# Fitting a nanobody to a charged helical surface

A helix that mixes charged and greasy side chains poses an awkward chemical problem. A binder has to cover the nonpolar groups, yet any charge it shields from water needs a polar partner in return. The site on this target, a DUF4129 domain-containing protein from Amycolatopsis, was of that kind, with leucines and an alanine set among glutamates and arginines, and a tryptophan on a neighboring loop. All structures and outcomes described here were computed predictions, and none was verified by experiment.

Target sequence: MAYVAVCAGPLVGFWLASKLPRLADALVDHYRSRRPVPEGPPIERIAADLRRVRLALERIPPRAPALRRRATEQAYDALLAQACRAVGEPQWLDTVPEGLEHEAERLRVEESLHRCGILR

Starting nanobody (VHH): QVQLVESGGGSVQAGGSLRLSCAASGNTSRILLMGWFRQAPGKEREGVAALRTSNGNTYYADSVKGRFTVSLDNAKNTVYLQMNSLKPEDTALYYCAAVLRGTLPPTSPRNGFFYWGQGTQVTVSA

A model of the two together, with the target as the first chain:
């Protein structure tokens, strides 16, 4: 099968060169207009990580140290924000004050990502 | 839309107890979080306690942990705040608040996440 994804043509010699990482990154970003810039992991990996960390949060024993719960929640929020950037949804997890507003924003983001097919 | 109606506010002496109620009506099946905020004069509104309706998980501000308990009666769509060992610094206007599924954020997320009740006054004298 011809290497169609990088044919601006004839760009064949260009992807075959080992020096193409910079150019390939630019072309991939250009053709994937959905996610133009800093190379985050693919949305499928983000979704898998979200499911894994959500399960880990649910399985933290009640007697576990509070630091473990906080660290796991921070990881979850980072993944939520990353997913939002990948799909172009707004989120304010890093700007709302700690407390009920933060809980409310987390719930809103989970619902938004659910509608996008990313969560559950 | 939902409507939230608070009750149970009043005046007590320090060390006393009050129980606030908040009945939700309308499109209550979409409620994701119910809880309580308070605002003392000259201060910013602060979150006090909340309950996530899907799993019963609760959240409390550090200043009220061990003294306040939030609970939910699903049959009545009513959230309660049991306030024990009240202190003068608990004096505030207490608001019921709810987050609904499908609520879009406003330009300022601080004000647009919540549907609000009218508030009920709690006064704790020394």
């Amino acid at each position: 099968m011809a290497y169609v994804a990088v044919c601006a043509g004839p760009l064949v010699g260009f992807w075959l060169a080992s020096k193409l990482p910079r150019l390939a990154d630019a072309l991939v970003d250009h053709y994937r207009s959905r996610r133009p810039v800093p190379e985050g992991p693919p949305i499928e990996r983000i979704a898998a990580d979200l499911r894994r960390v959500r399960l880990a949060l649910e399985r933290i024993p009640p007697r576990a140290p509070a630091l473990r719960r906080r660290a796991t929640e921070q990881a979850y929020d980072a993944l939520l924000a990353q997913a939002c950037r990948a799909v172009g949804e707004p989120q304010w997890l890093d700007t709302v004050p700690e407390g009920l507003e933060h809980e409310a924003e987390r719930l809103r983001v989970e619902e938004s990502l659910h509608r996008c097919g990313i969560l559950r | 839309q939902v409507q939230l109606v608070e009750s149970g506010g009043g005046s007590v002496q320090a060390g006393g107890s009050l129980r606030l109620s908040c009945a939700a009506s309308g499109n209550t099946s979409r409620i994701l979080l119910m809880g309580w905020f308070r605002q003392a004069p000259g201060k910013e509104r602060e979150g006090v306690a909340a309950l996530r309706t899907s799993n019963g998980n609760t959240y409390y501000a550090d200043s009220v942990k061990g003294r306040f308990t939030v609970s939910l009666d699903n049959a009545k769509n009513t959230v309660y705040l049991q306030m024990n060992s009240l202190k003068p610094e608990d004096t505030a206007l207490y608001y019921c608040a709810a987050v609904l599924r499908g609520t879009l954020p406003p330009t300022s997320p601080r004000n647009g996440f919540f549907y609000w009740g009218q508030g009920t006054q709690v006064t704790v004298s020394a």

Numbering is sequential along each chain and follows no antibody scheme. Target residues are always labeled as such, and all others belong to the nanobody.

In the starting model, L32 and L33 of CDR1, the first binding loop, rested against target L107. Framework F37 joined A50 and Y59 of CDR2 around target L100, while CDR3 spread across target W92, A104, R108 and E111. Each mutant was made from, and compared with, the best design so far, called the template.

## The helix face between CDR3 and CDR2

The CDR3 mutation V99K was predicted to be deleterious. The valine had just brushed target A104, and with lysine the nanobody could not be placed reliably. A long, charged side chain may have been hard to accommodate beside this nonpolar spot. The starting design remained the template.

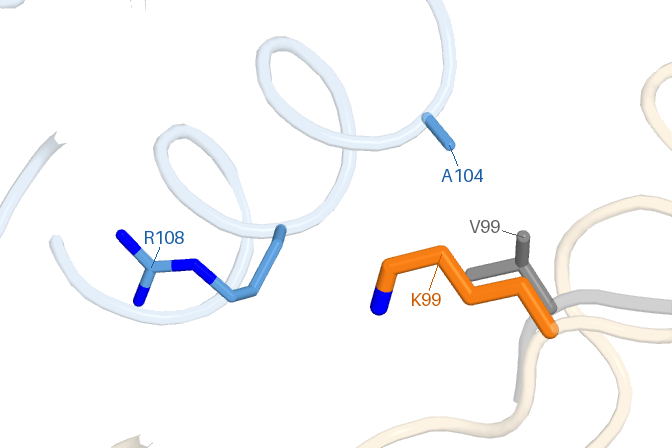
V99K near target A104 and R108, with the old side chain in gray, the new one in orange and target residues in blue. Dashes in these pictures mark polar contacts in a single prediction; the text counts only contacts that most of the models share.

With A50D in CDR2 and R110I and F114Y in CDR3, predicted affinity fell. A50 had rested on target L100 and F114 on target A104, while R110 had only grazed target P97 and E101. The mutant had no dependable binding geometry and was dropped. Adding polar groups at two nonpolar contacts was a plausible cause, though the mutations could not be judged separately.

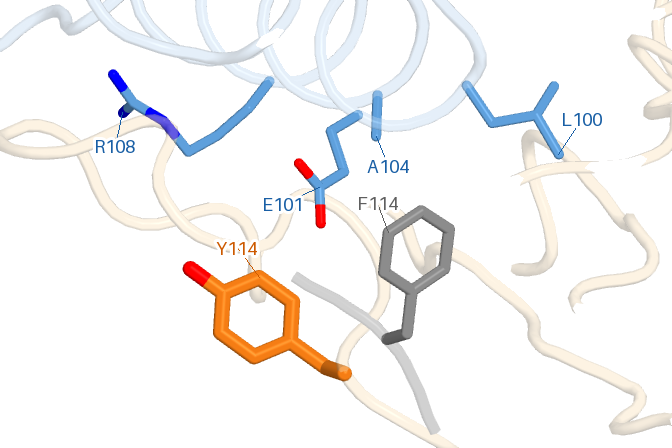
F114Y with target L100, E101, A104 and R108, the mutant superimposed on the earlier design's pose.

R52Y, in CDR2, was predicted to be beneficial. The arginine had lain against target L107 and formed a salt bridge with target E110. Tyrosine gave up that bridge but kept the leucine contact, and it both leaned on target E103 and hydrogen-bonded to it. Its ring and hydroxyl seemed well matched to a leucine and a glutamate one helical turn apart. This mutant became the template.

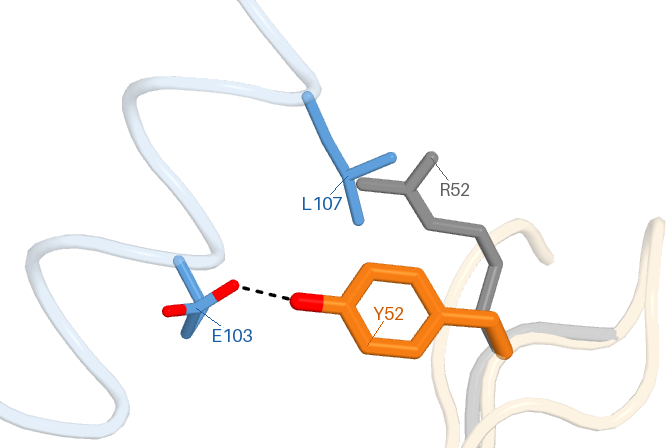
R52Y with target E103 and L107, the old binder superimposed on the new pose.

Further along CDR2, N57R was predicted to be neutral. The asparagine had made no lasting contact, whereas arginine formed salt bridges with target E73 and E103. It also came close to the positive charge of target R69. That repulsion, together with the cost of stripping water from charged groups, may have canceled the gain. The template kept N57.

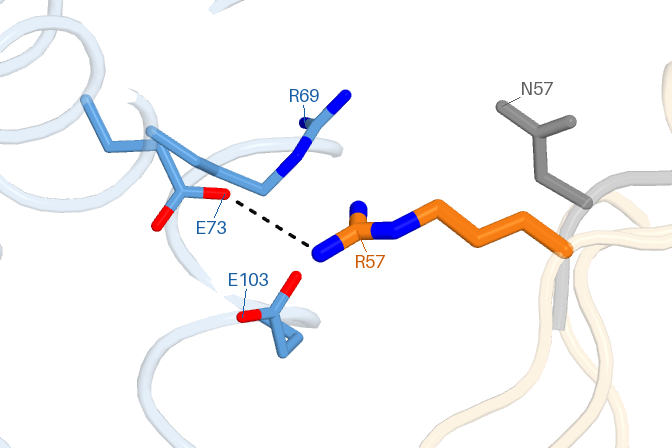
N57R among target R69, E73 and E103.

A mutant combining Y52V and Y59H in CDR2 with R110S in CDR3 underperformed badly in silico and was discarded. Between them, the two tyrosines had covered target G99, L100, E103 and L107, whereas R110 had been marginal. No convincing complex emerged. Shrinking both side chains probably removed too much of that cover, along with the hydrogen bond from Y52.

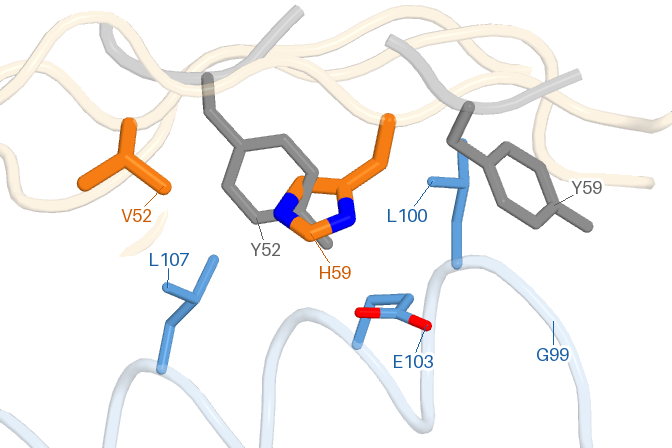
Y59H and Y52V with target G99, L100, E103 and L107.

## CDR3 and the target's tryptophan loop

Mutating three consecutive CDR3 residues, as P105S, P106S and T107Q, left predicted affinity about level. Both prolines had pressed on target W92, and the three polar replacements made only glancing contacts. However, P109 settled against target W92 and V96, and L104 against target R108. The loop appeared able to exchange one set of contacts for another. The template did not change.

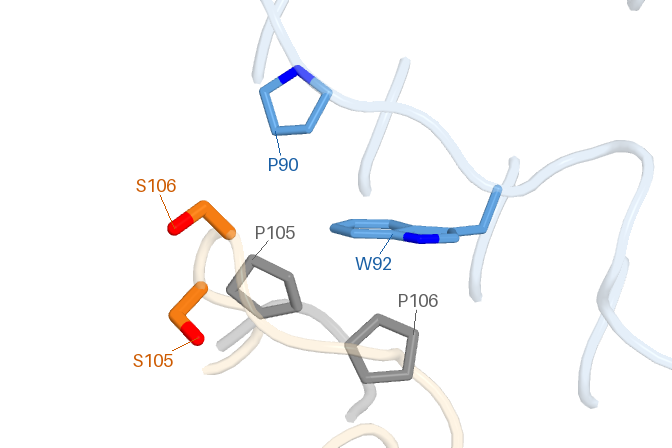
P106S and P105S near target P90 and W92, the old binder overlaid on the new pose.

Y52L in CDR2, together with L104S and P109N in CDR3, was predicted to be very harmful. The model could not settle on a binding mode, and the mutant was set aside. L104 and P109 had touched the target only lightly, so the loss of the Y52 ring and its hydrogen bond to target E103 was a likely contributor. An altered CDR3 shape could also have mattered.

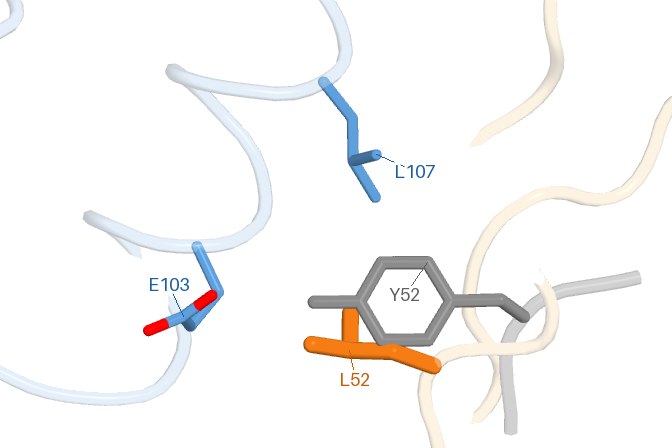
Y52L beside target E103 and L107.

The CDR3 combination L104V, P105A and F113Y outperformed the template in silico and replaced it. F113 had lain on target A104, E105 and R108. Y113 instead lay on target V96, A104 and E105, and hydrogen-bonded to that glutamate. A105 kept the proline's contact with target W92 and added target R108, which V104, like the leucine before it, merely skimmed. The backbone of G102 also gained a hydrogen bond to target E111. Giving two glutamates polar partners may have helped, but no single mutation could be credited.

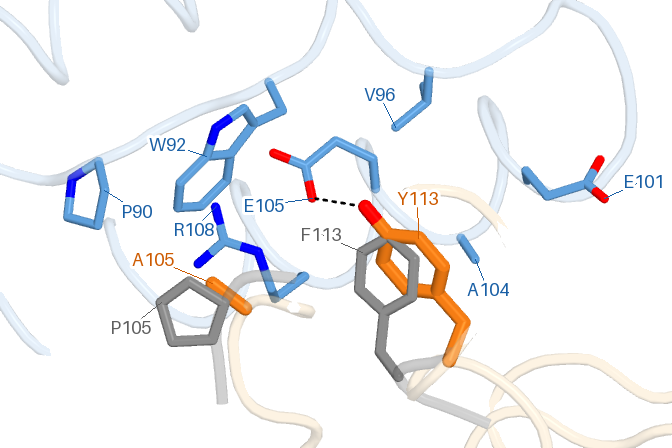
F113Y and P105A with target residues including W92, V96, A104, E105 and R108.

When Y52K in CDR2 was combined with T107A and Y113P in CDR3, predicted affinity fell. K52 kept only a faint contact with target L107 and, despite its charge, formed no salt bridge to target E103. P113 sat against target A104 and R108, and position 107 stayed clear of the target. Losing both tyrosines' hydrogen bonds probably outweighed a new contact between P109 and target W92. The template was retained.

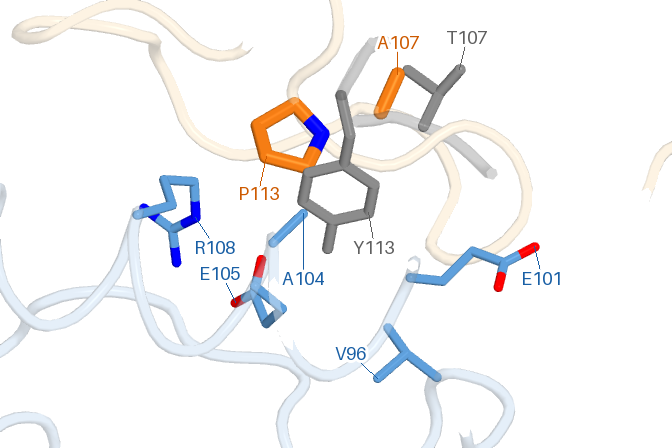
Y113P and T107A with target V96, E101, A104, E105 and R108.

## Around the target's two leucines

L33V in CDR1, Y59K in CDR2 and T103L in CDR3 were together predicted to be strongly deleterious. L33 had contacted target L107, Y59 had covered target G99, L100 and E103, and T103 had been peripheral. The mutant gave no trustworthy complex and was not kept. It may have loosened the hold on both target leucines at once.

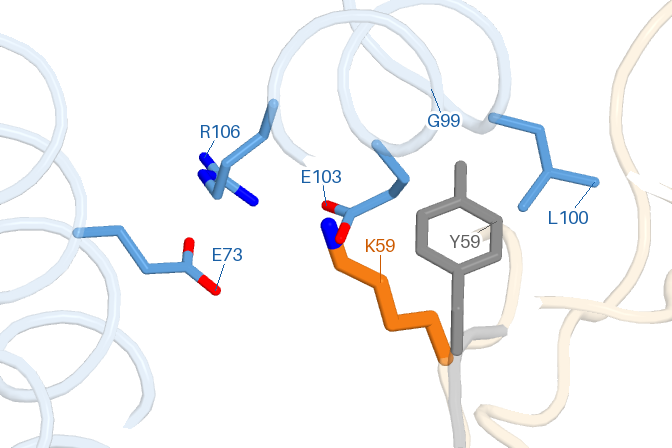
Y59K with target E73, G99, L100, E103 and R106, the mutant overlaid on the earlier design's pose.

With F114Y alone in CDR3, predicted affinity fell sharply. The phenylalanine had nestled against target L100, E101 and A104. Tyrosine retained the packing only on the alanine and hydrogen-bonded to the backbone of target E101.

The effects spread across the interface. R45 and R101 gained salt bridges to target E101 and E111, respectively, but Y52 no longer leaned on target E103, A105 left target W92, and G102 lost its hydrogen bond. One extra hydroxyl apparently shifted the nanobody into a poorer fit that the new polar contacts could not offset. The template kept F114.

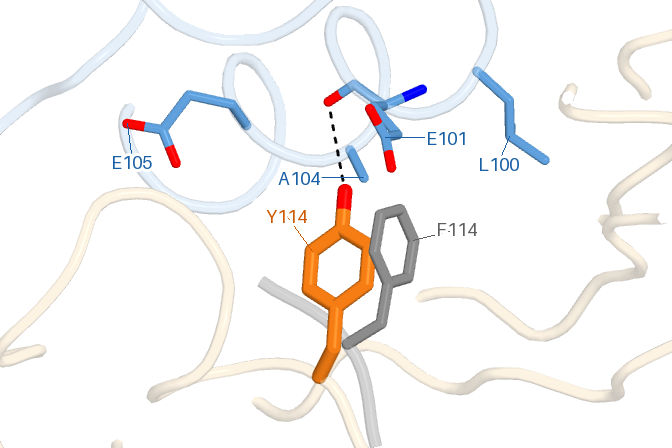
F114Y with target L100, E101, A104 and E105, the old binder superimposed on the new pose.

## The charged patch beside CDR2

N57R in CDR2, accompanied by P106S and T107S in CDR3, was predicted to be helpful, and all three entered the template. Unlike the asparagine, R57 reached target E73 and E103 to form salt bridges, although target R69 and R106 were close by. S106 lost the proline's light contacts, and S107 just reached target W92 and R108.

Elsewhere, V99 closed onto target L107 and V104 onto target R108 and E111, while A105 released target W92 and Y113 released target V96. Because N57R alone had been neutral in an earlier template, the gain may have depended on this resettling of CDR3.

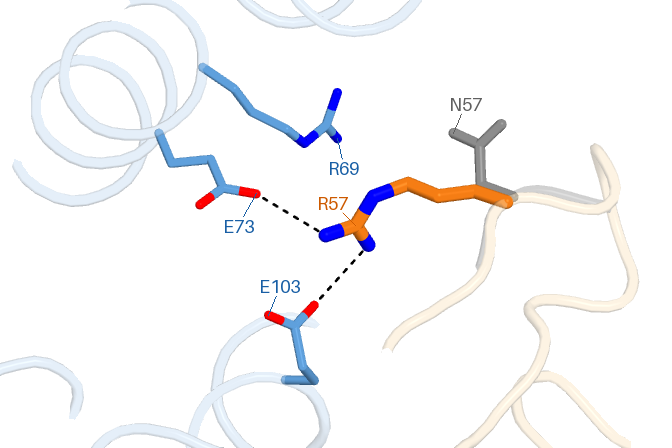
N57R with target R69, E73 and E103.

L32V in CDR1, with R57Y and Y59I in CDR2, was predicted to be harmless but offered no clear gain, so the template stood. V32 preserved the contact with target L107, and I59 stayed on target L100 while exchanging target G99 for E103. Y57 gave up the salt bridges to lie against target R69 and hydrogen-bond to it, and A105 picked up target E111. This patch of mixed charge seemed to accept more than one kind of partner.

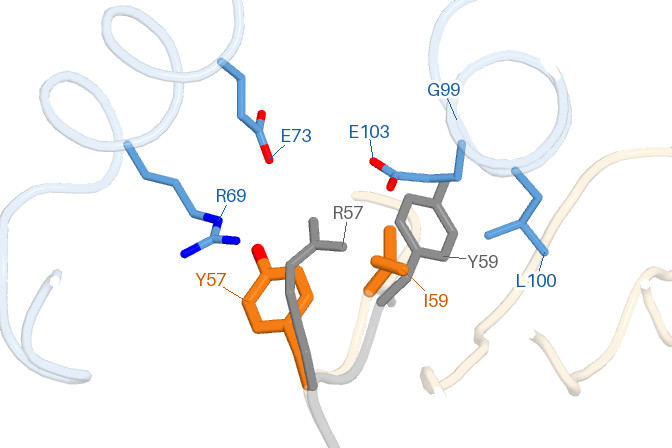
R57Y and Y59I with target R69, E73, G99, L100 and E103.

## The glutamates at the middle of the helix

The single CDR3 mutation Y113L underperformed in silico and was not adopted. Leucine touched the same target residues as tyrosine, A104, E105 and R108, but could not hydrogen-bond to the glutamate. V99 and V104 also lost their packing, although R101 and A105 gained some. Nonpolar bulk alone seemed an incomplete substitute for a ring bearing a hydroxyl.

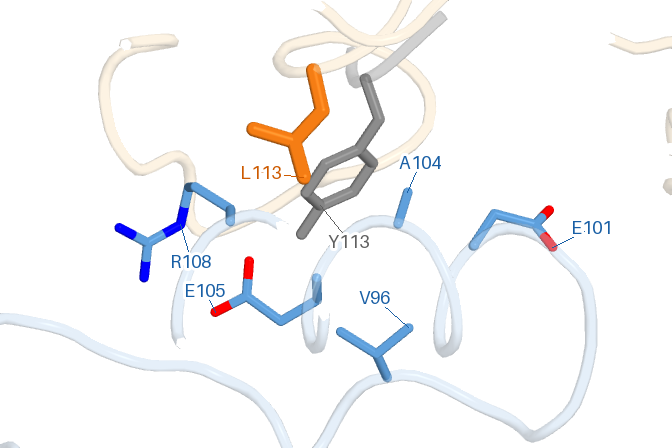
Y113L with target V96, E101, A104, E105 and R108.

For Y52L and R57T in CDR2 plus S106G in CDR3, predicted affinity fell steeply. Y52 and R57 had both made polar contacts with target E103, while S106 had no regular partner. The mutant could not be positioned with confidence, plausibly because leucine could not hydrogen-bond to that glutamate and threonine was short and uncharged. The template stayed as it was.

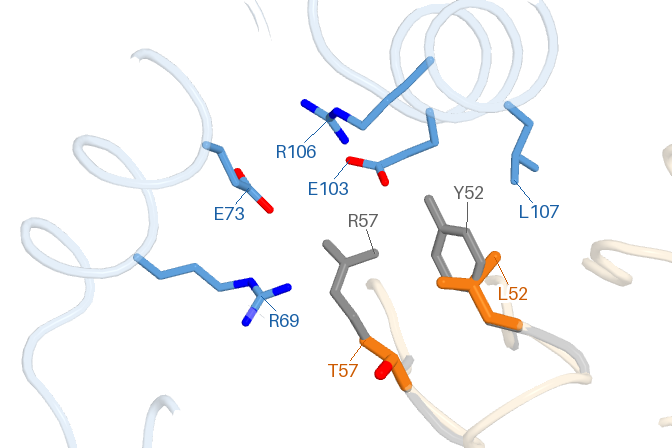
R57T and Y52L with target R69, E73, E103, R106 and L107, the mutant superimposed on the earlier design's pose.

On its own, Y113P in CDR3 was predicted to be harmful. Proline remained against target A104 and R108 but lost both the packing and the hydrogen bond at target E105. In CDR2, Y59 gained a hydrogen bond to the backbone of target L100, but Y52 lost its packing on target E103 and R57 its bridge to target E73. Y113, which was retained, may therefore have helped orient the whole nanobody.

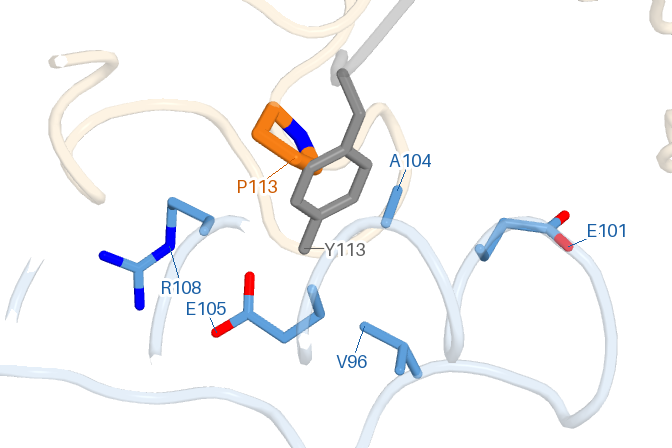
Y113P with target V96, E101, A104, E105 and R108.

## The CDR3 rim

S108T in CDR3 was predicted to be neutral and was not carried forward. Serine and threonine both rested on target W92, so the added methyl group appeared to be tolerated without contributing much.

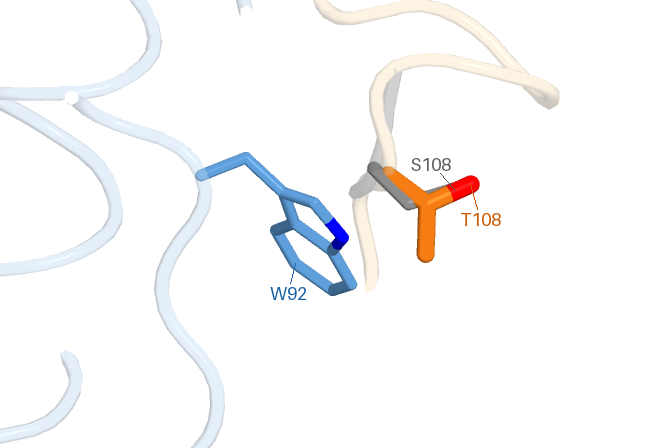
S108T beside target W92.

The CDR3 mutant carrying V99A, T103D and A105P greatly underperformed in silico and was rejected. V99 had rested on target L107 and A105 on target R115, but their replacements only grazed the target. V104 also came off target E111, and S108 off target W92. Position 103 made no persistent contact before or after, so the contacts did not reveal the aspartate's role. A smaller side chain at 99 and a stiffer backbone at 105 may together have unseated the loop.

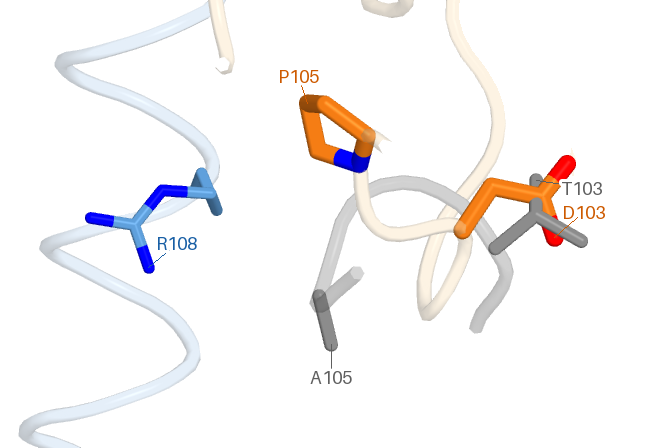
A105P and T103D near target R108, the old binder overlaid on the new pose.

## The whole interface

The best design carried R52Y, N57R, L104V, P105A, P106S, T107S and F113Y. It far outperformed the starting nanobody in silico, and its interface was modeled with confidence.

Final sequence: QVQLVESGGGSVQAGGSLRLSCAASGNTSRILLMGWFRQAPGKEREGVAALYTSNGRTYYADSVKGRFTVSLDNAKNTVYLQMNSLKPEDTALYYCAAVLRGTVASSSPRNGYFYWGQGTQVTVSA

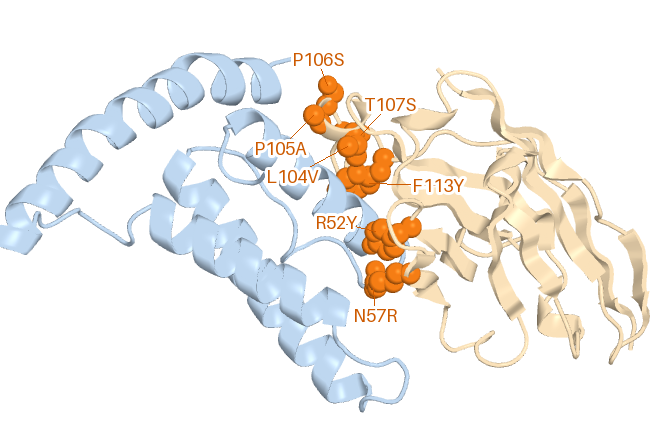
The whole final complex, with the target in pale blue, the nanobody in pale orange and side chains that differ from the start as orange spheres.

The predictions favored nonpolar cover over the stripe formed by target L100, A104 and L107, supplied by L32, L33, F37, A50, Y59, V99 and F114. Phenylalanine was strongly preferred to tyrosine at 114, whereas valine at 32 and isoleucine at 59 were tolerated in one combination. Beside the stripe, the preferred side chains were tyrosines at 52 and 113, which lay on the helix while hydrogen-bonding to target E103 and E105.

The margins allowed more choice. Position 57 could meet the charged patch with arginine or tyrosine. CDR3 positions 104 to 108 accepted several small side chains, with the loop keeping contact near target W92 and R108.

The predictions argued against adding a hydroxyl at 114 or giving up the ring at 113. Less certainly, because the evidence came from combined mutations, they disfavored valine, leucine or lysine at 52, charges at 50, 59 or 99, and smaller side chains at 33 or 99. New salt bridges did not reliably raise predicted affinity, and the favored designs added polar contacts while keeping the nonpolar stripe covered.